Client: One leucine stands out on this target, sitting on a short helix with binder side chains gathered around it. It belongs to a flagellar motor switch protein FliN-like C-terminal domain-containing protein from Alphaproteobacteria.

Target sequence: MAAVEQVDVELTIVVGSAELPLAAALSLGRGAVIPLGRDALKPISILANGKKIADGKVKLIGDRIAVEVASR

Starting binder, a 90-residue minibinder: SLLLDIPPPRNARVTEEDGRLAVVIRDRSLEIDFPDDADTLPPDEPVRLNVRLSARVVLERDGDTLTLRRPPPDESDPGRFQITVSPLPQ

The two are predicted to dock like this:
Amino acid sequence: MAAVEQVDVELTIVVGSAELPLAAALSLGRGAVIPLGRDALKPISILANGKKIADGKVKLIGDRIAVEVASR
Amino acid sequence: SLLLDIPPPRNARVTEEDGRLAVVIRDRSLEIDFPDDADTLPPDEPVRLNVRLSARVVLERDGDTLTLRRPPPDESDPGRFQITVSPLPQ
């Protein structure tokens, strides 16, 4: 009988950033679109409990977000 | 490679426009963290919005195989977007 070890971690995906004037940032609300400054093909950073553990790639499947995590 | 499928949070989603990702705010409950002194900055001060998506996943070890998977939803833990705002350097 093999034991399966499981640990919960908080995974954080650094999706990207945007640059805009403060007034525009303060007026963001429902329906606002924030274009990010990275294209969809660039690697994103993946953090576990605040520490970077991997690069990855965001893929969109319909309205769902998939993250492809590089091994190791 | 490992593929992790994250259902979109109820208060925001990600789209792609012209080869770039975009975040669409779906609900005003999305928290945007401004610096404490934002009230003192000029309205045209350039700032950076840093966008992160957090989700709880399970790291599972089965012998010498290590996998990352999202736990089955038990009604409680969709991913969530977090946005923090920082001034740009001069």
């Amino acid at each position: 009988m093999a034991a399966v070890e499981q640990v919960d971690v908080e995974l954080t995906i650094v999706v990207g950033s945007a640059e805009l004037p403060l007034a525009a940032a303060l007026s963001l609300g429902r329906g606002a679109v924030i274009p990010l400054g990275r294209d969809a093909l660039k690697p994103i950073s993946i953090l576990a409990n605040g520490k970077k553990i991997a690069d990855g790639k965001v893929k969109l499947i319909g309205d769902r977000i998939a993250v492809e995590v590089a091994s190791r | 490679s490992l593929l992790l499928d994250i259902p979109p949070p109820r208060n925001a989603r990600v789209t792609e426009e012209d080869g770039r990702l975009a975040v669409v705010i779906r609900d005003r409950s999305l928290e945007i963290d401004f610096p404490d002194d934002a009230d003192t900055l000029p309205p045209d001060e350039p700032v950076r919005l840093n966008v992160r998506l957090s989700a709880r996943v399970v790291l599972e070890r089965d012998g010498d195989t290590l996998t990352l998977r999202r736990p089955p939803p038990d009604e409680s833990d969709p991913g969530r977007f977090q946005i923090t705002v920082s001034p740009l350097p001069q």

Consultant: That is the target's Leu22. Elsewhere, binder strands pair with target strands through backbone hydrogen bonds, most extensively from target Glu5 to Leu20. All structures and binding outcomes here are computed, not measured. Each candidate is compared with the template, the best binder so far.

Client: What does Leu41→Ala + Pro46→Arg + Val57→Phe do to the binder?

Consultant: Predicted binding is essentially unchanged. Ala41 nearly loses touch with target Leu22, while Arg46 gains a hydrogen bond to the backbone of target Glu19. Phe57 meets target Val9 and Leu11 as valine does. Loss and gain may cancel.

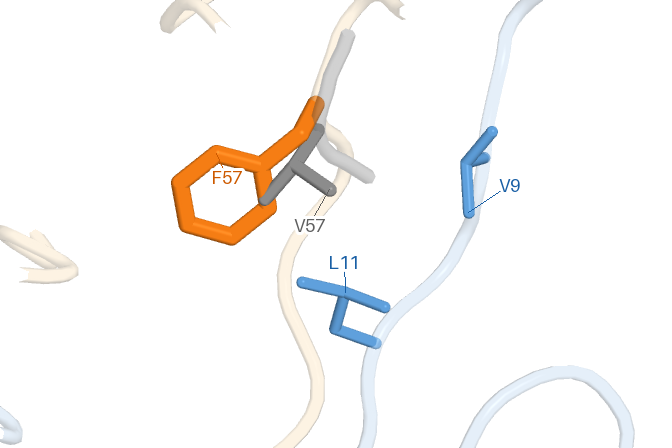
Val57→Phe beside target Val9 and Leu11, with the old side chain gray, the new one orange and target residues blue. In every panel, a dashed line is a polar contact in that particular model; only those that persist from model to model count as bonds in the text.

Client: And Glu17→Ile + Leu41→Val + Pro43→Ala?

Consultant: The modelled interaction holds steady. Val41 still rests against target Leu22, and Ile17 only grazes target Val33. Ala43 keeps proline's backbone hydrogen bonds to target Leu22 and Ala23, so the ring seems dispensable.

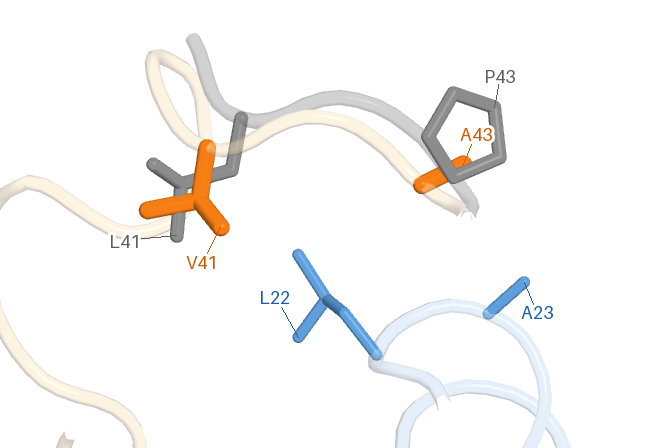
Pro43→Ala and Leu41→Val near target Leu22 and Ala23.

Client: How about Leu21→Ile + Arg52→Ile + Ser54→Leu?

Consultant: No real shift in binding is predicted. Ile21 trades target Val58 for Leu36 and Leu41, staying in hydrophobic company. Ile52 gives up arginine's packing against target Thr12 and Val14, while Leu54 picks up Thr12.

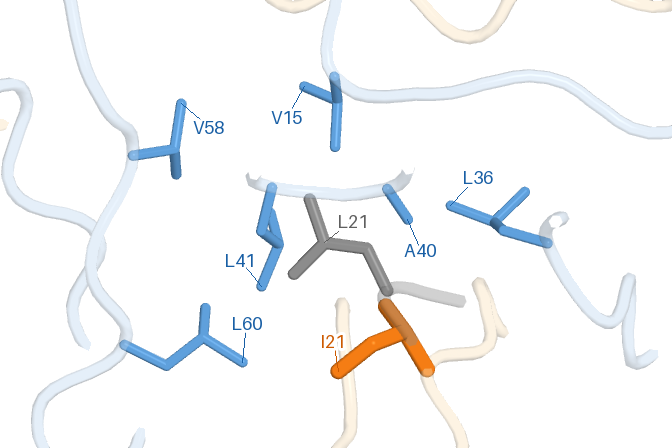
Leu21→Ile among target Leu36, Ala40, Leu41 and Val58.

Client: What about Pro7→Asp + Pro42→Ala + Ala55→Ser?

Consultant: Modelled binding stays level. Binder positions 7 and 42 have little contact with the target either way. Ser55, almost as small as alanine, preserves the backbone hydrogen bond to target Leu11.

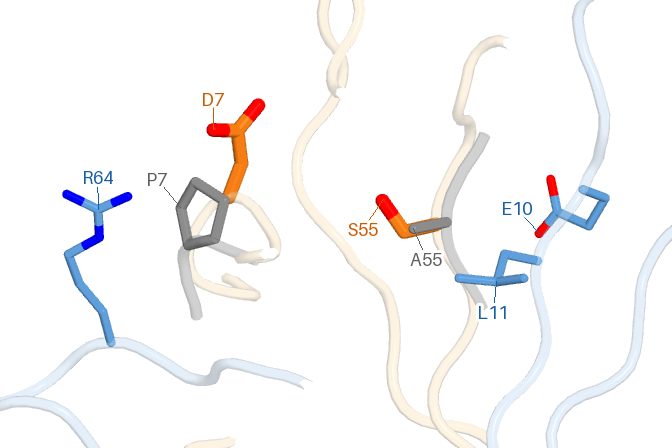
Ala55→Ser and Pro7→Asp with target Glu10, Leu11 and Arg64.

Client: Suppose the binder has Pro43→Val + Glu45→Trp.

Consultant: It is predicted to bind about as well as the template. Both positions keep their backbone bonds to target Leu22, and position 43 also to Ala23. Main-chain bonding can accommodate very different side chains, and the large tryptophan finds no extra contact.

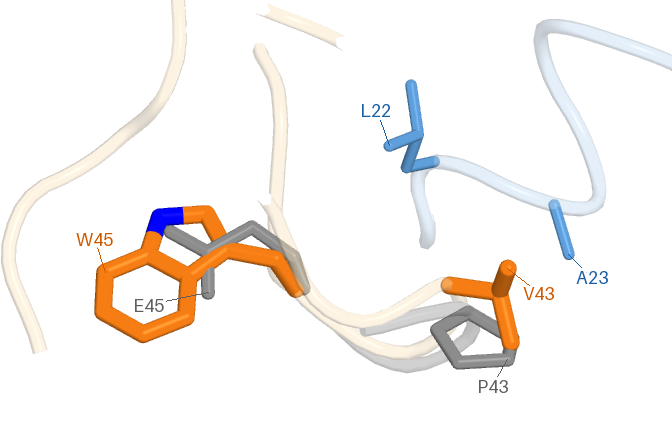
Pro43→Val and Glu45→Trp beside target Leu22 and Ala23.

Client: And Leu3→Phe + Asp5→Val + Val57→Ile?

Consultant: The modelled interaction is much the same. Phe3 swaps target Ala66 for Lys59. Val5 still touches target Arg64 but, being uncharged, forfeits the salt bridge. Ile57 adds packing against target Val9, which may compensate.

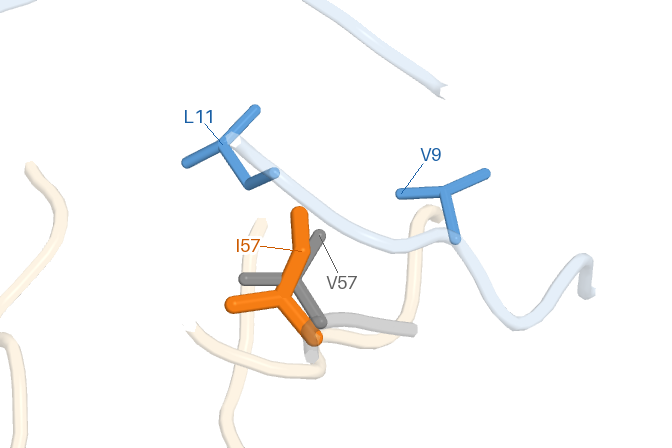
Val57→Ile next to target Val9 and Leu11.

Client: What comes of Ala22→Lys + Arg26→Met + Pro42→Asn?

Consultant: Binding is predicted to stay put. The binder's longer Lys22 lies against target Val33 and Pro35, which alanine only brushes, without evident benefit. Met26 and Asn42 remain on the fringe of the interface.

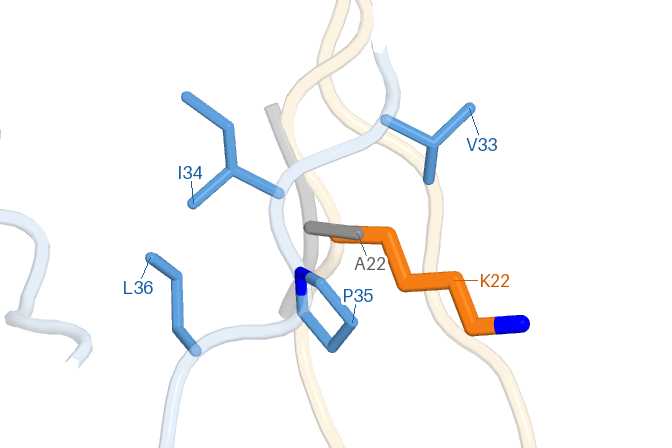
Ala22→Lys near target Val33 and Pro35.

Client: What about Leu4→His + Asp27→Glu + Leu53→Arg?

Consultant: That is predicted to impair binding. His4 loses the backbone bond to target Val67. Arg53 keeps its bond to target Ile13 but loses leucine's packing against Ile65, and a charge probably suits those hydrophobic neighbours poorly. Glu27 stays peripheral. Either loss could be responsible.

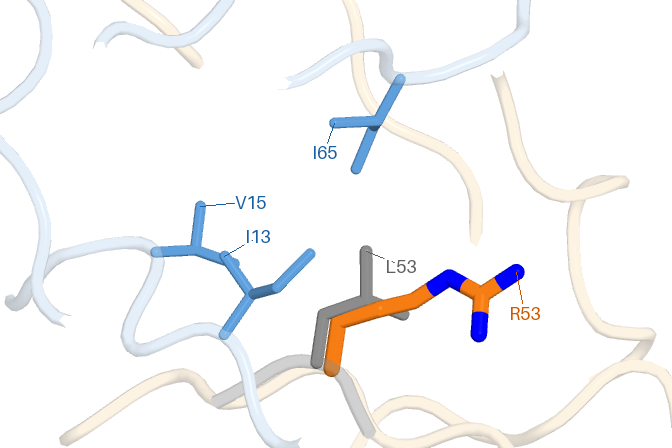
Leu53→Arg among target Ile13, Val15 and Ile65.

Client: And Arg20→Asn + Arg28→Trp + Ser54→Leu?

Consultant: The predicted interaction is comparable to the template's. Asn20 replaces a hydrogen bond to target Gly37 with packing against Gly37 and Arg38. Trp28 reaches target Gly29, and Leu54 again reaches Thr12. The starting binder remains the template.

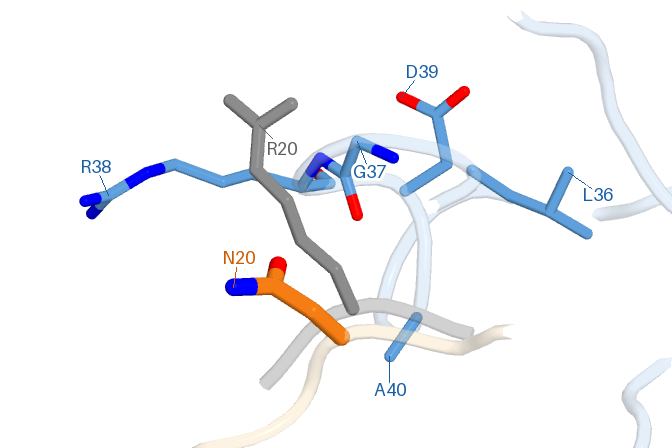
Arg20→Asn beside target Gly37 and Arg38.

Client: How does Glu45→Gln + Glu75→Arg fare?

Consultant: The modelled interaction gets stronger, and this becomes the template. Arg75 forms a salt bridge with target Asp8, where glutamate has no lasting contact. Gln45 retains the backbone bond to target Leu22. Shedding negative charge may suit a target strand carrying Asp8, Glu10 and Glu19, but neither change is tested alone.

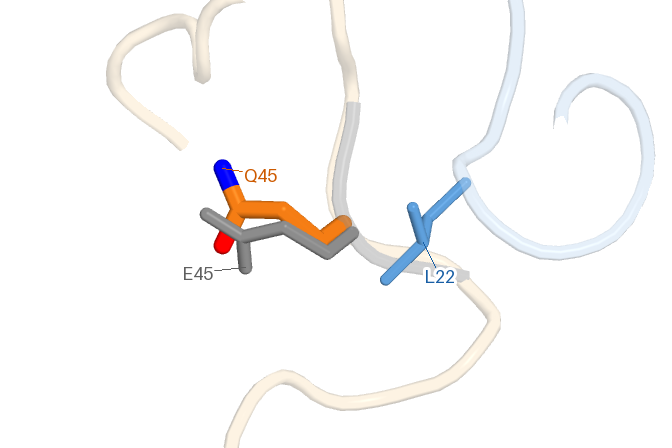
Glu45→Gln beside target Leu22.

Client: What about Leu2→Asn + Asp5→Glu + Val58→Ile?

Consultant: This is predicted to improve binding, so all three join the template. Asn2 keeps the backbone bond to target Val69, and Ile58 stays against target Gln6. The longer Glu5 both salt-bridges and packs against target Arg64, while binder Ile6 gains contact with target Ile13. A snugger amino-terminal strand may explain the gain, though no single change can take the credit.

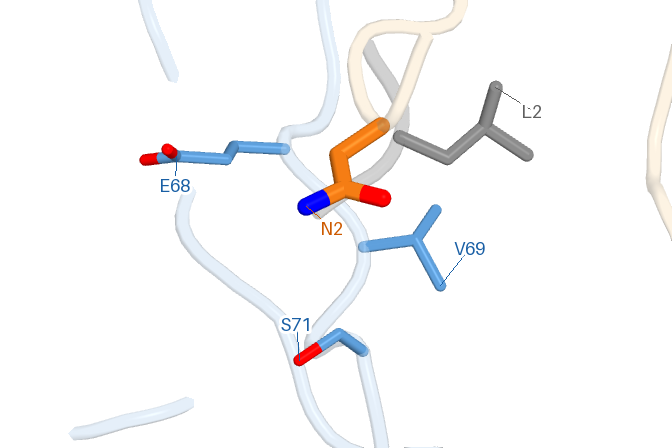
Leu2→Asn near target Glu68, Val69 and Ser71.

Client: And Asn2→Asp + Leu21→Phe?

Consultant: Predicted binding hardly moves. Asp2 loses the backbone bond to target Val69, apparently at little cost. Phe21 reproduces leucine's contacts with target Ala40, Val58 and Leu60, so this hydrophobic patch seems to have room for a ring.

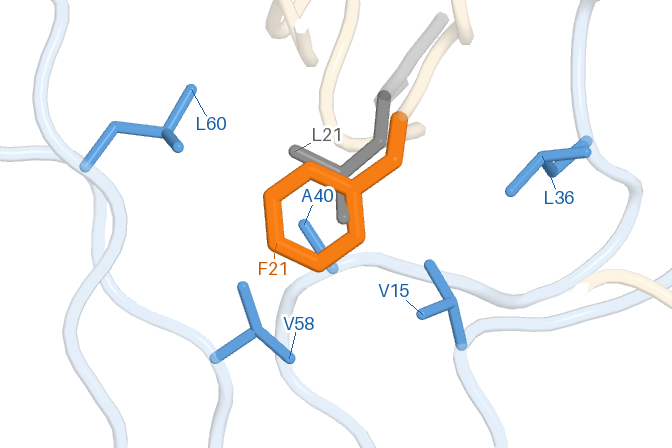
Leu21→Phe among target Leu36, Ala40, Val58 and Leu60.

Client: What happens with Ile6→Ala + Leu21→Tyr + Leu53→Lys?

Consultant: The modelled interaction gets weaker. Little Ala6 no longer reaches target Ile13 and Val67, and Lys53 loses packing against Ile13 and Ile65. Tyr21 trades target Val58 for Leu41. The backbone bonds survive at all three positions, which points to lost hydrophobic packing, although tyrosine's hydroxyl may contribute.

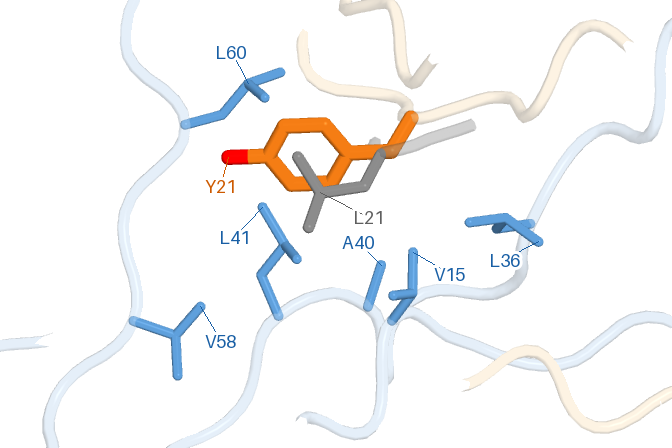
Leu21→Tyr among target Ala40, Leu41, Val58 and Leu60.

Client: And Leu4→Asn + Ala55→Glu + Leu59→Lys?

Consultant: These are predicted to impair binding severely. Their backbone bonds to target Val67, Leu11 and Val7 persist, and Lys59 still touches Val9, but binder Ile6 loses its hold on target Ile13 and Val67. The contacts alone hardly explain so large a drop. Burying polar or charged groups among hydrophobic residues is a plausible cause.

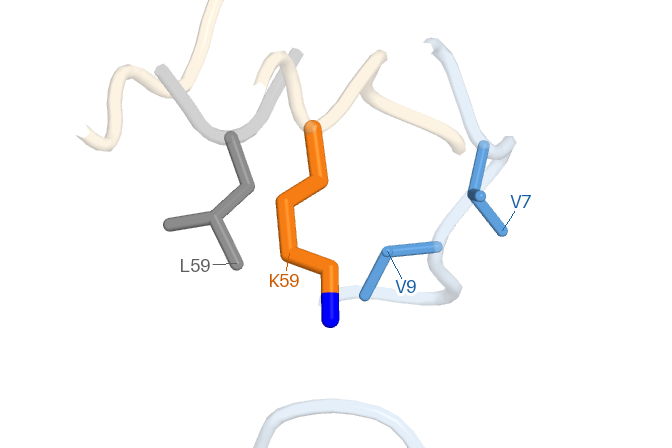
Leu59→Lys beside target Val7 and Val9.

Client: How about Arg26→Leu + Arg52→Asp + Thr84→Asn?

Consultant: Modelled binding is on a par with the template. Asp52 lies against target Thr12 as arginine does, despite the reversed charge. Leu26 gains a backbone hydrogen bond with target Arg30, and position 84 still has no steady target contact.

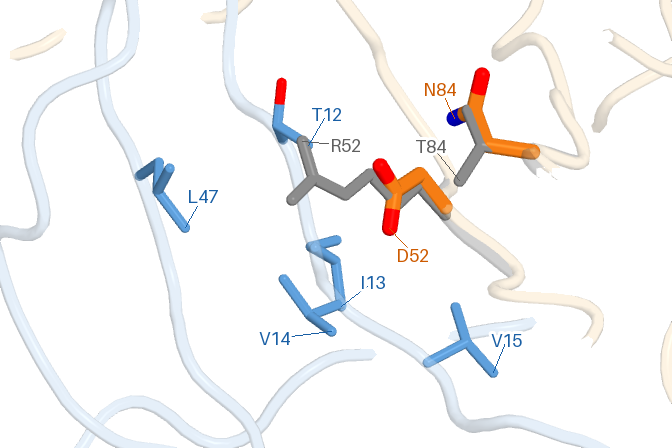
Arg52→Asp and Thr84→Asn with target Thr12, Ile13 and Val14.

Client: What does Asn2→Ser + Ile6→Phe + Glu16→Val give?

Consultant: A weaker interaction is predicted. Phe6 keeps target Val67 but contacts Leu11 instead of Ile13, and binder Glu5 loses its packing against target Arg64. Ser2 retains its backbone bond, and Val16 gains target Leu60. With alanine at position 6 also in a weaker candidate, shape may matter there, though neither substitution is isolated.

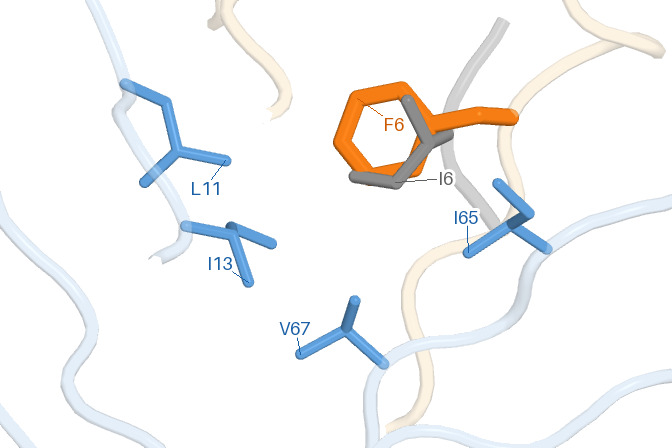
Ile6→Phe among target Leu11, Ile13, Ile65 and Val67.

Client: And Ile25→Val + Phe34→Leu?

Consultant: The prediction shows no appreciable difference. Val25 keeps its backbone bonds to target Gly31 and Ala32, packing against Ala32 instead of Ile34. Leu34 retains target Leu26 but lets go of Leu22 and Ala25. Both spots seem to accept smaller hydrophobic residues.

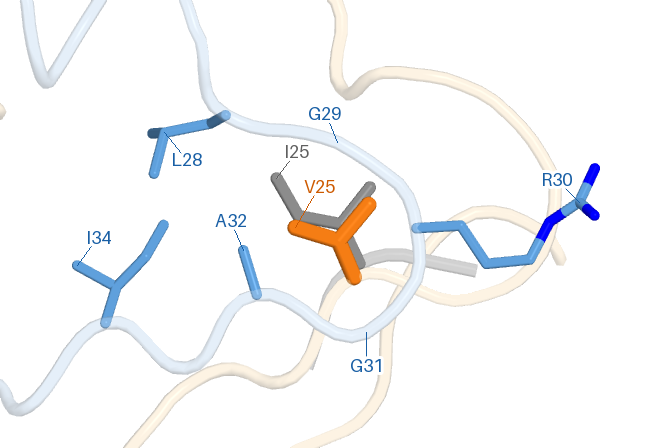
Ile25→Val beside target Gly29, Arg30, Gly31, Ala32 and Ile34.

Client: Which binder comes out best overall?

Consultant: The template carrying Leu2→Asn + Asp5→Glu + Glu45→Gln + Val58→Ile + Glu75→Arg. It is predicted to bind better than the starting binder, with a confidently modelled interface. The Arg75 salt bridge is not among its steady contacts, so that explanation stays tentative.

Final binder: SNLLEIPPPRNARVTEEDGRLAVVIRDRSLEIDFPDDADTLPPDQPVRLNVRLSARVILERDGDTLTLRRPPPDRSDPGRFQITVSPLPQ

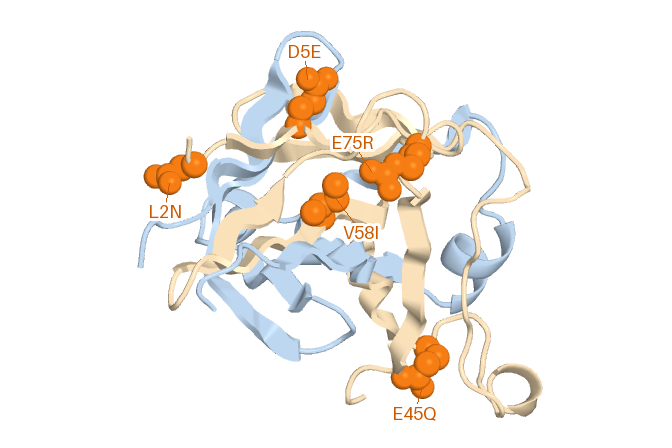
The final complex, with the target pale blue, the binder pale orange and side chains differing from the start as orange spheres.

Client: What does this target want from a binder?

Consultant: The predictions favor extensive strand pairing backed by hydrophobic side chains. Binder positions 47 to 61 run along target Leu20 to Glu5, positions 2 to 6 pair with target Val69 to Ile65, and positions 21 to 25 with target Leu36 to Gly31.

They favor binder Ile6 and Leu53 against the target's Ile13, Ile65 and Val67 cluster, leucine at 4 and 59, and a small residue at 55. Positions 21 and 57 accept aliphatic residues or phenylalanine. Glu5 facing target Arg64 and less negative charge at 45 and 75 accompany the predicted gains. Binder positions around target Leu22 prove tolerant, as do 26 and 52.

What they disfavor is polar or charged residues at 4, 53 and 59, glutamate at 55, and a much smaller or bulkier residue at 6. Each warning rests on changes made together, so the pattern is firmer than any single assignment.